The surface this antibody covers combines a short helix near the target's N-terminus with nearby strands and loops, and it mixes hydrophobic side chains with charged ones. The target is the UPF0434 protein Bphy_0537 from Paraburkholderia phymatum, and the binder is an Fv, a pair of heavy and light variable domains.

Target sequence: MDARLLEILVCPICKGPLSYDRAAQELICNADKLAYPIRDGIPVMLVDEARQTVEGTPVDLNPGSVA

Starting design: VH: EVQLVESGGGLVQPGGSLRLSCAASGFTFSSYIMNWVRQAPGKGLEWVGEIRSKKYSYTTHYAESVKGRFTISRDDSKNSLYLQMNSLKTEDTAVYYCARVPLYVDLNKPSEDKDNPWGQGTTVTVSS VL: DIVMTQTPLSLSVTPGQPASISCKSSQSFVPLLMSKNFNWVLQKPGQSPQRLIYEASKRASGVPDRFSGSGSGTDFTLKISRVEAEDVGVYYCMQTITGLTFGQGTKLEIK

All structures and binding outcomes described here are computed predictions, not measurements. Antibody residues carry the prefix H: or L: for the heavy or light chain, and target residues have no prefix. Numbering runs sequentially along each chain and follows no antibody scheme.

Each round makes its replacements on the best design so far. At first that is the starting design, which has no reliable placement on the target, so the contacts of its residues are unknown.

## Round 1: H:Y32L/H:N108M

Leucine replaces a tyrosine in CDR-H1, and methionine replaces an asparagine in CDR-H3. Computed binding is about unchanged, so the starting design stays.

In the variant, H:L32 lies against target P63 and G64, and H:M108 against P17. Nonpolar side chains generally suit proline rings, but these plausible contacts bring no clear gain.

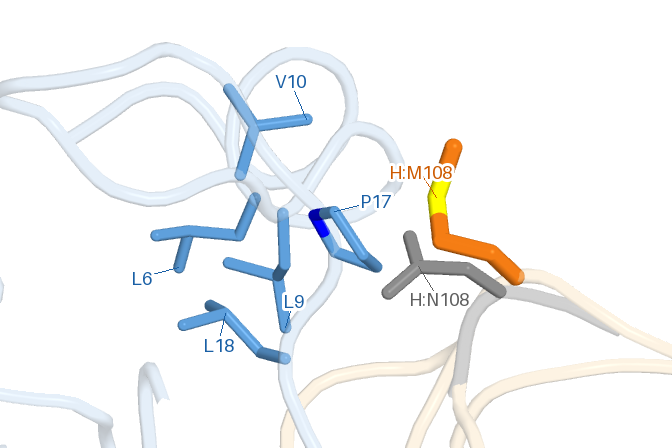
H:N108M near target L9, P17 and L18, with the old side chain in gray, the new one in orange and target residues in blue. Only one of the repeated predictions is pictured each time, with dashes for its possible hydrogen bonds; a bond that most other predictions lack is treated as absent in the text.

## Round 2: L:N37W/L:I97T

An asparagine in CDR-L1 becomes tryptophan, and an isoleucine in CDR-L3 becomes the smaller, more polar threonine. The variant is predicted to bind more weakly and is dropped.

Its position on the target is uncertain, so no contact shows whether the added bulk or the lost hydrophobic surface is responsible.

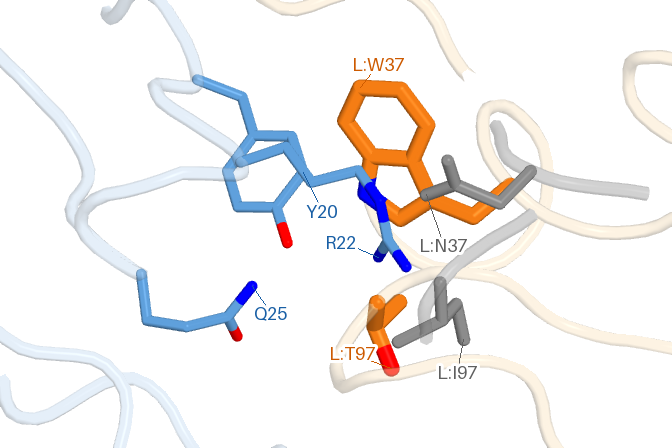
L:N37W/L:I97T with target Y20, R22 and Q25.

## Round 3: H:P102W/H:Y104L

Within CDR-H3, tryptophan takes the place of a proline and leucine that of a tyrosine. This pair scores below the starting design and is set aside.

No dependable interface emerges. Proline restricts the backbone, so removing it may loosen the loop, though the loss of the tyrosine could matter as much.

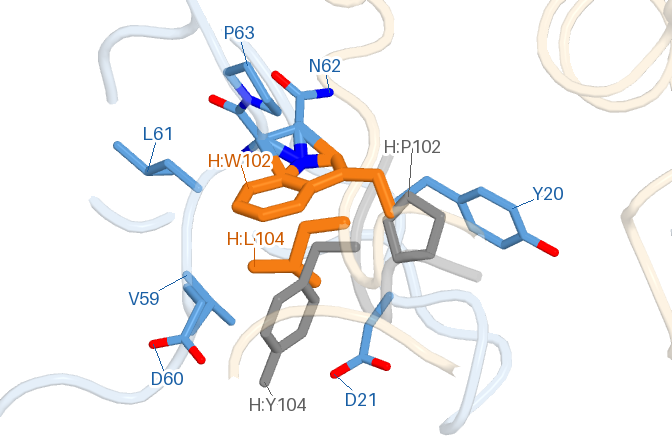
H:P102W/H:Y104L beside target Y20, D21 and the stretch from V59 to P63.

## Round 4: H:V105M/L:L32F

A valine in CDR-H3 and a leucine in CDR-L1 both give way to larger hydrophobic residues. Predicted binding stays about level, and neither replacement is kept. The extra nonpolar surface does not settle the antibody in a definite position.

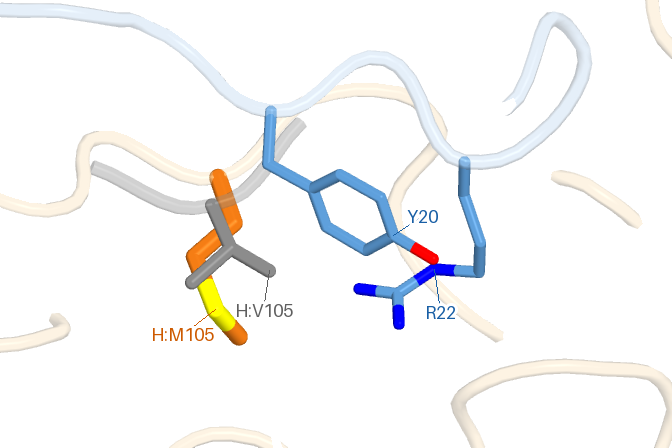
H:V105M with target Y20 and R22.

## Round 5: H:G26V/L:N37W

The tryptophan at L:37 returns, now paired with valine in place of a CDR-H1 glycine. Computed binding goes down, and the starting design remains.

There are no trustworthy contacts to inspect. Both variants carrying L:N37W lose ground, which casts suspicion on that replacement without isolating it.

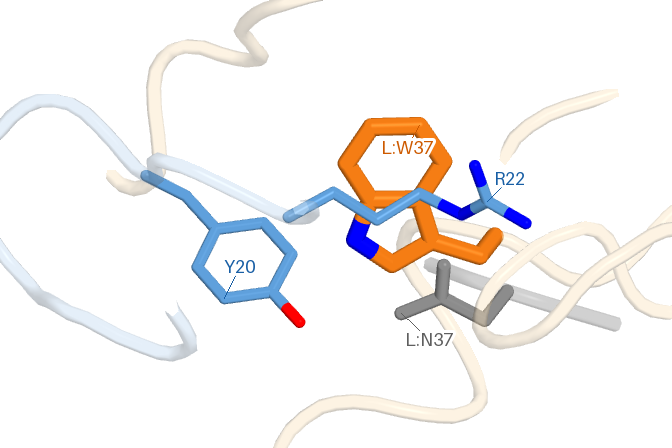
L:N37W near target Y20 and R22.

## Round 6: H:Y104M/H:V105I

In CDR-H3, a tyrosine becomes a flexible methionine and the adjacent valine grows into isoleucine. The result scores about even with the starting design and is not carried forward. How it meets the target is still unresolved.

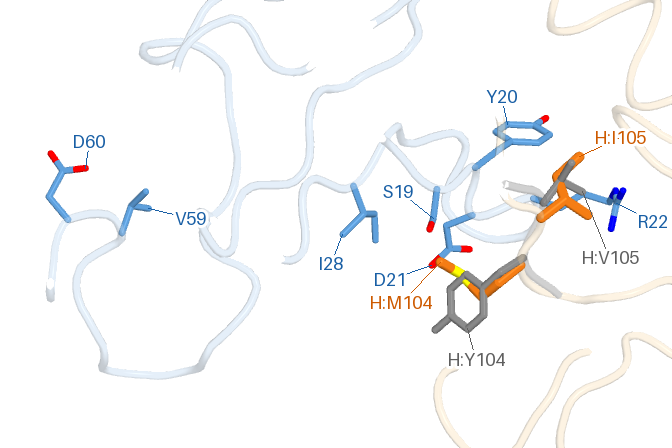
H:Y104M/H:V105I alongside target S19 to R22, I28, V59 and D60.

## Round 7: H:Y104I/H:N108Y

These replacements remove an aromatic ring from one CDR-H3 position and add one farther along. Computed binding shows little change, so the starting design stays. Moving the ring gives the loop no identifiable foothold.

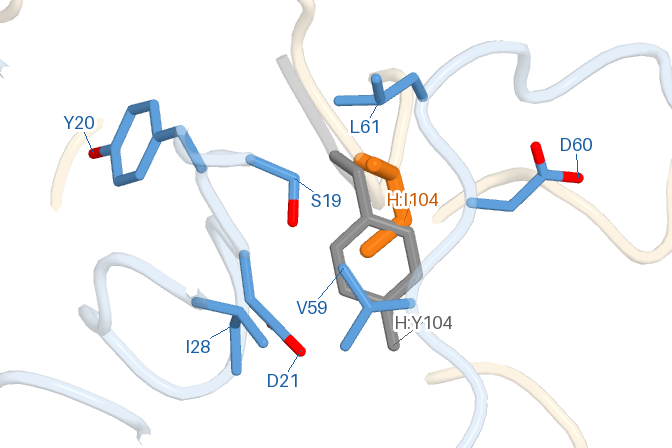
H:Y104I with target S19 to D21, I28 and V59 to L61.

## Round 8: H:G26W

A single replacement in CDR-H1 exchanges the smallest residue for the largest. The variant is predicted to bind about as well as the starting design and is not kept.

Its placement remains uncertain. Such indifference to size would fit a position away from the interface.

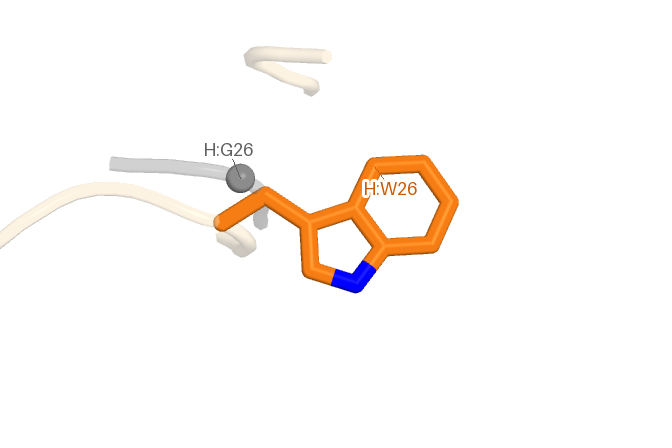
H:G26W, with no target residue close enough to be drawn.

## Round 9: H:V101M/H:L103E

Methionine replaces a valine in CDR-H3, and negatively charged glutamate replaces a nearby leucine. Computed binding goes up, and this becomes the best design so far.

The antibody now has a defined placement. H:M101 rests against target R22, and the backbone of H:E103 forms a hydrogen bond with the backbone of R22. Methionine may help by reaching the nonpolar stem of the arginine.

The glutamate is harder to explain, because it sits near the equally negative D21, and a backbone bond does not require that side chain. This round cannot divide the credit between the replacements.

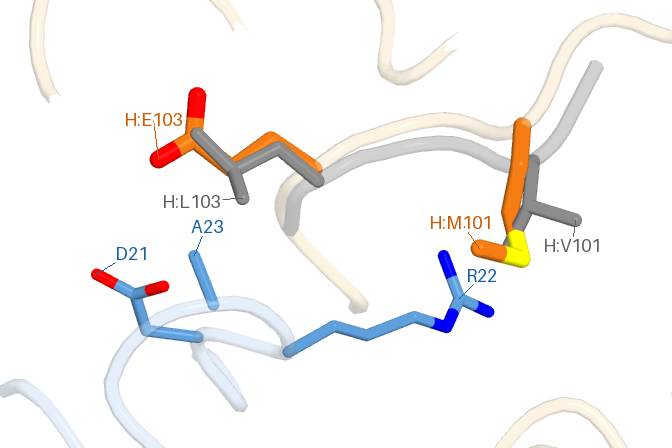
H:V101M/H:L103E with target D21, R22 and A23.

## Round 10: H:M101T/L:F29L

H:M101, which lies against target R22, becomes threonine. L:F29, which touches I38 and G41, becomes leucine. The variant scores below the best design so far and is discarded.

The defined placement is lost. Both replacements shrink side chains that touch the target, so reduced packing at either site is a plausible cause.

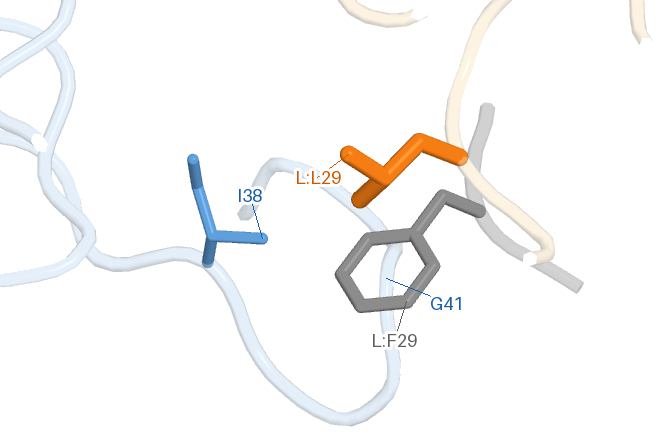
L:F29L beside target I38 and G41.

## Round 11: H:D106L/L:F29L

Leucine again replaces L:F29, the neighbor of target I38 and G41. It also replaces H:D106, which only grazes L18 and S19. This design is predicted to bind more weakly, and the round 9 design stays.

Again the interface cannot be assigned. The shared L:F29L suggests that the aromatic ring matters in this arrangement, although each round includes another replacement that could do harm.

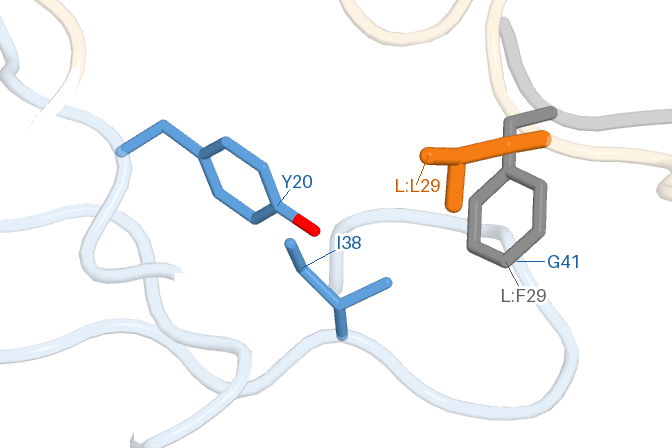
L:F29L with target Y20, I38 and G41, the old binder overlaid on the new pose.

## Round 12: L:V30M/L:L32W

Both replacements enlarge side chains in CDR-L1. Beforehand, L:V30 touches target P43 and shares a backbone hydrogen bond with G41, while L:L32 lies against E7, I8 and L9. Computed binding goes up sharply, making this the best design so far.

The antibody shifts on the target. L:M30 meets I38 and G41, and L:W32 nestles among M1, L5, L6, L9, L27, I38 and P43 while forming a hydrogen bond to the G41 backbone. Elsewhere, L:F29 leaves I38 and G41, and H:L107 trades contact with Y20 for contact with L6.

Tryptophan offers a broad nonpolar face and a ring NH that can donate a hydrogen bond, which probably suits a hydrophobic patch edged by exposed backbone. The gain nevertheless belongs to the pair, since neither replacement is tested alone.

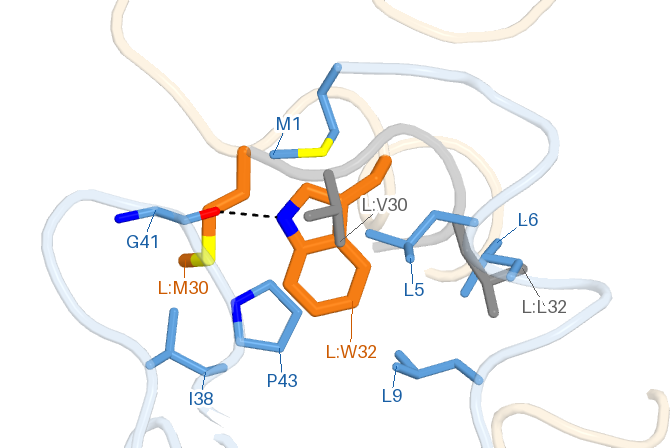
L:V30M/L:L32W among target M1, L5, L6, L9, I38, G41 and P43.

## Round 13: H:E103R

This replacement reverses a charge. H:E103 touches target A23 and the negatively charged D21, and its backbone bonds to that of R22. The arginine variant scores far below the best design so far and is dropped.

One might expect a salt bridge with D21, but the complex becomes too uncertain for contacts to explain the result. Repulsion from target R22, or difficulty fitting the long side chain, may be involved. A single nearby charge is a poor guide to what a position accepts.

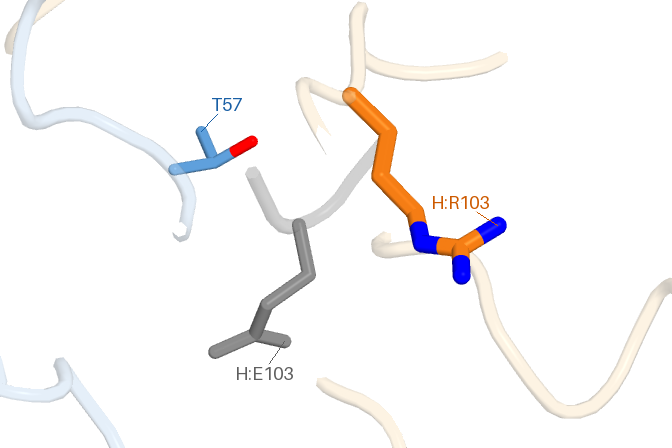
H:E103R with target T57, the old binder overlaid on the new pose.

## Round 14: H:R52I/H:E103Y

H:R52 in CDR-H2, which touches target A23 and forms a hydrogen bond to its backbone, becomes isoleucine. H:E103, lying along D21, R22 and A23, becomes tyrosine. Computed binding holds roughly steady, so the round 12 design stays.

H:I52 only brushes A23, while H:Y103 keeps the backbone bond to R22 and removes the negative charge beside D21. New contacts also form between H:S31 and V66, H:K55 and V54, and H:P102 and P63. The replacements could each be neutral, or their effects could cancel.

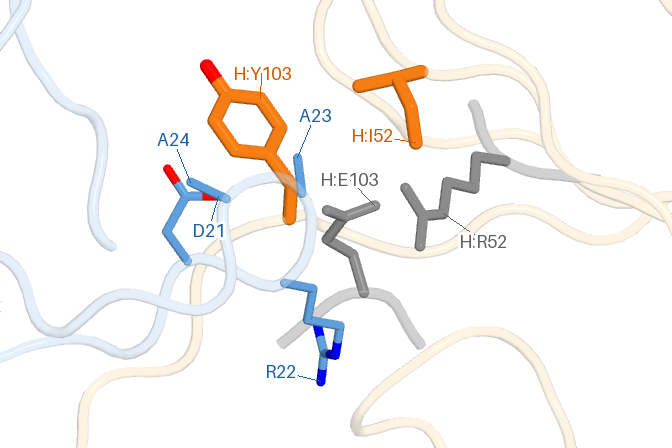
H:R52I/H:E103Y near target D21 to A24.

## Round 15: L:S35F

A small CDR-L1 serine in marginal contact with target L6 becomes phenylalanine. The variant is predicted to bind much more weakly and is discarded.

It no longer has a dependable position on the target. Although a ring beside a leucine looks attractive, there may be too little room for it, or it may distort the loop that carries L:M30 and L:W32.

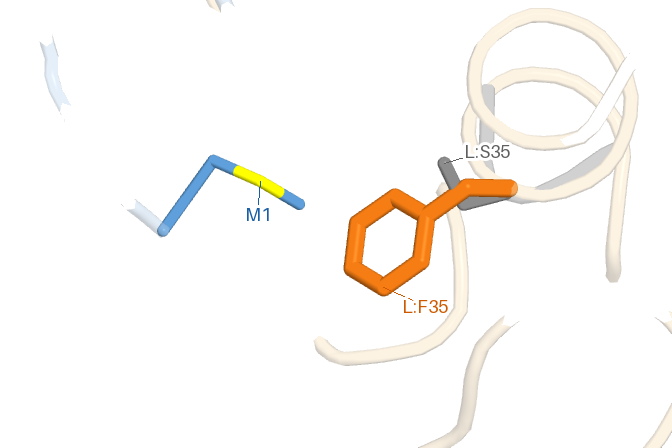
L:S35F with target M1, the old binder overlaid on the new pose.

## Round 16: H:R52I

Isoleucine now replaces H:R52 on its own, removing the arginine that lies against target A23 and bonds to its backbone. The variant is predicted to bind more tightly and becomes the best design so far.

H:I52 scarcely reaches A23, so the contacts do not explain the gain. Removing a flexible, positively charged side chain may be worth more than the lost hydrogen bond. Comparison with round 14 suggests that H:E103Y offsets this benefit.

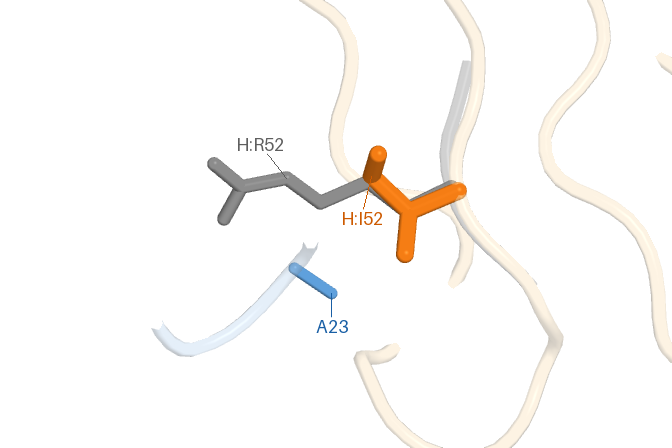
H:R52I beside target A23.

## Round 17: H:E103L

Position H:103 returns to its original leucine, giving up the glutamate that touches target D21 and A23 and shares a backbone bond with R22. The variant scores about level with the best design so far, so glutamate stays.

H:L103 keeps the backbone bond and the A23 contact. Elsewhere, H:V2 meets S65, and H:Y32 and H:R100 form hydrogen bonds to the G64 backbone. The negative charge thus appears dispensable. This points toward H:V101M as the useful replacement in round 9, although the surrounding design has since changed.

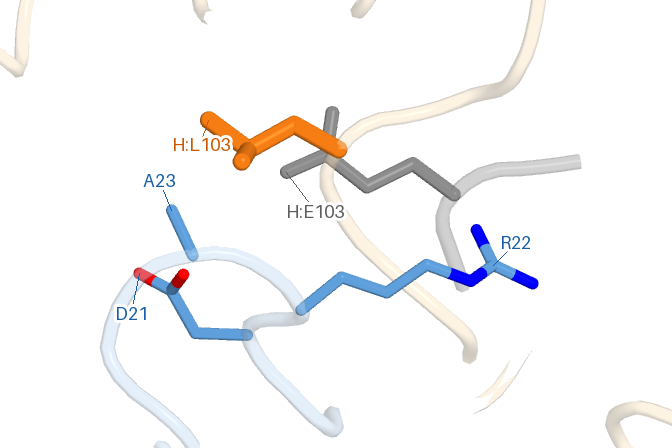
H:E103L with target D21, R22 and A23.

## The final design and what the predictions favor

The overall best is the round 16 design, carrying H:R52I/H:V101M/H:L103E/L:V30M/L:L32W. It is predicted to bind far more tightly than the starting design, with moderate confidence in the modelled interface.

Final design: VH: EVQLVESGGGLVQPGGSLRLSCAASGFTFSSYIMNWVRQAPGKGLEWVGEIISKKYSYTTHYAESVKGRFTISRDDSKNSLYLQMNSLKTEDTAVYYCARMPEYVDLNKPSEDKDNPWGQGTTVTVSS VL: DIVMTQTPLSLSVTPGQPASISCKSSQSFMPWLMSKNFNWVLQKPGQSPQRLIYEASKRASGVPDRFSGSGSGTDFTLKISRVEAEDVGVYYCMQTITGLTFGQGTKLEIK

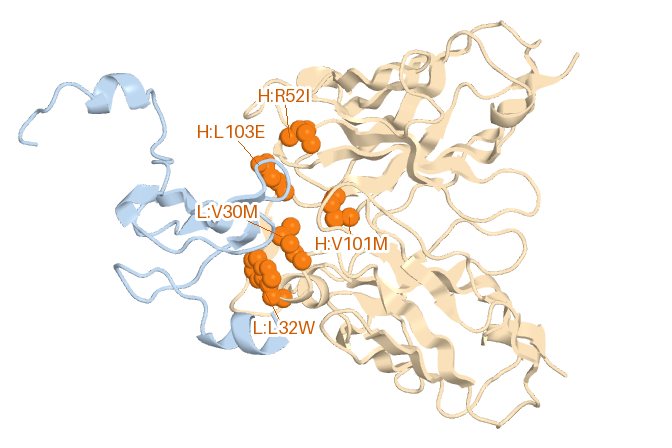
The whole final complex, with the target in pale blue, the binder in pale orange and side chains that differ from the start as orange spheres.

The predictions favor large hydrophobic side chains at specific CDR-L1 positions. In the final complex, L:W32 contacts target D2, L5, L9, L27, I38 and P43 and bonds to the G41 backbone, while L:M30 covers I38 and G41. Beside them, L:L33 rests on Y20.

They also favor a CDR-H3 that runs along the target from L18 to R22. Backbone hydrogen bonds pair H:E103 with R22, H:V105 with Y20 and H:L107 with L18, so loop shape probably matters as much as side-chain identity. A long nonpolar residue appears to suit H:101, and glutamate or leucine serves at H:103. In CDR-H2, H:Y56 bonds to D21, and isoleucine is preferred to arginine at H:52. From the light chain, L:N37 and the backbone of L:T96 bond to R22, and the backbone of L:I97 bonds to Y20.

The clearest things to avoid are arginine at H:103 and phenylalanine at L:35, each of which alone lowers computed binding sharply. Evidence against L:N37W, L:I97T, H:P102W and H:M101T is weaker because it comes from paired replacements, but each alters a residue that engages Y20 or R22 in the final complex. Overall, the predictions favor covering the hydrophobic patch while preserving the hydrogen bonds along the neighboring strand.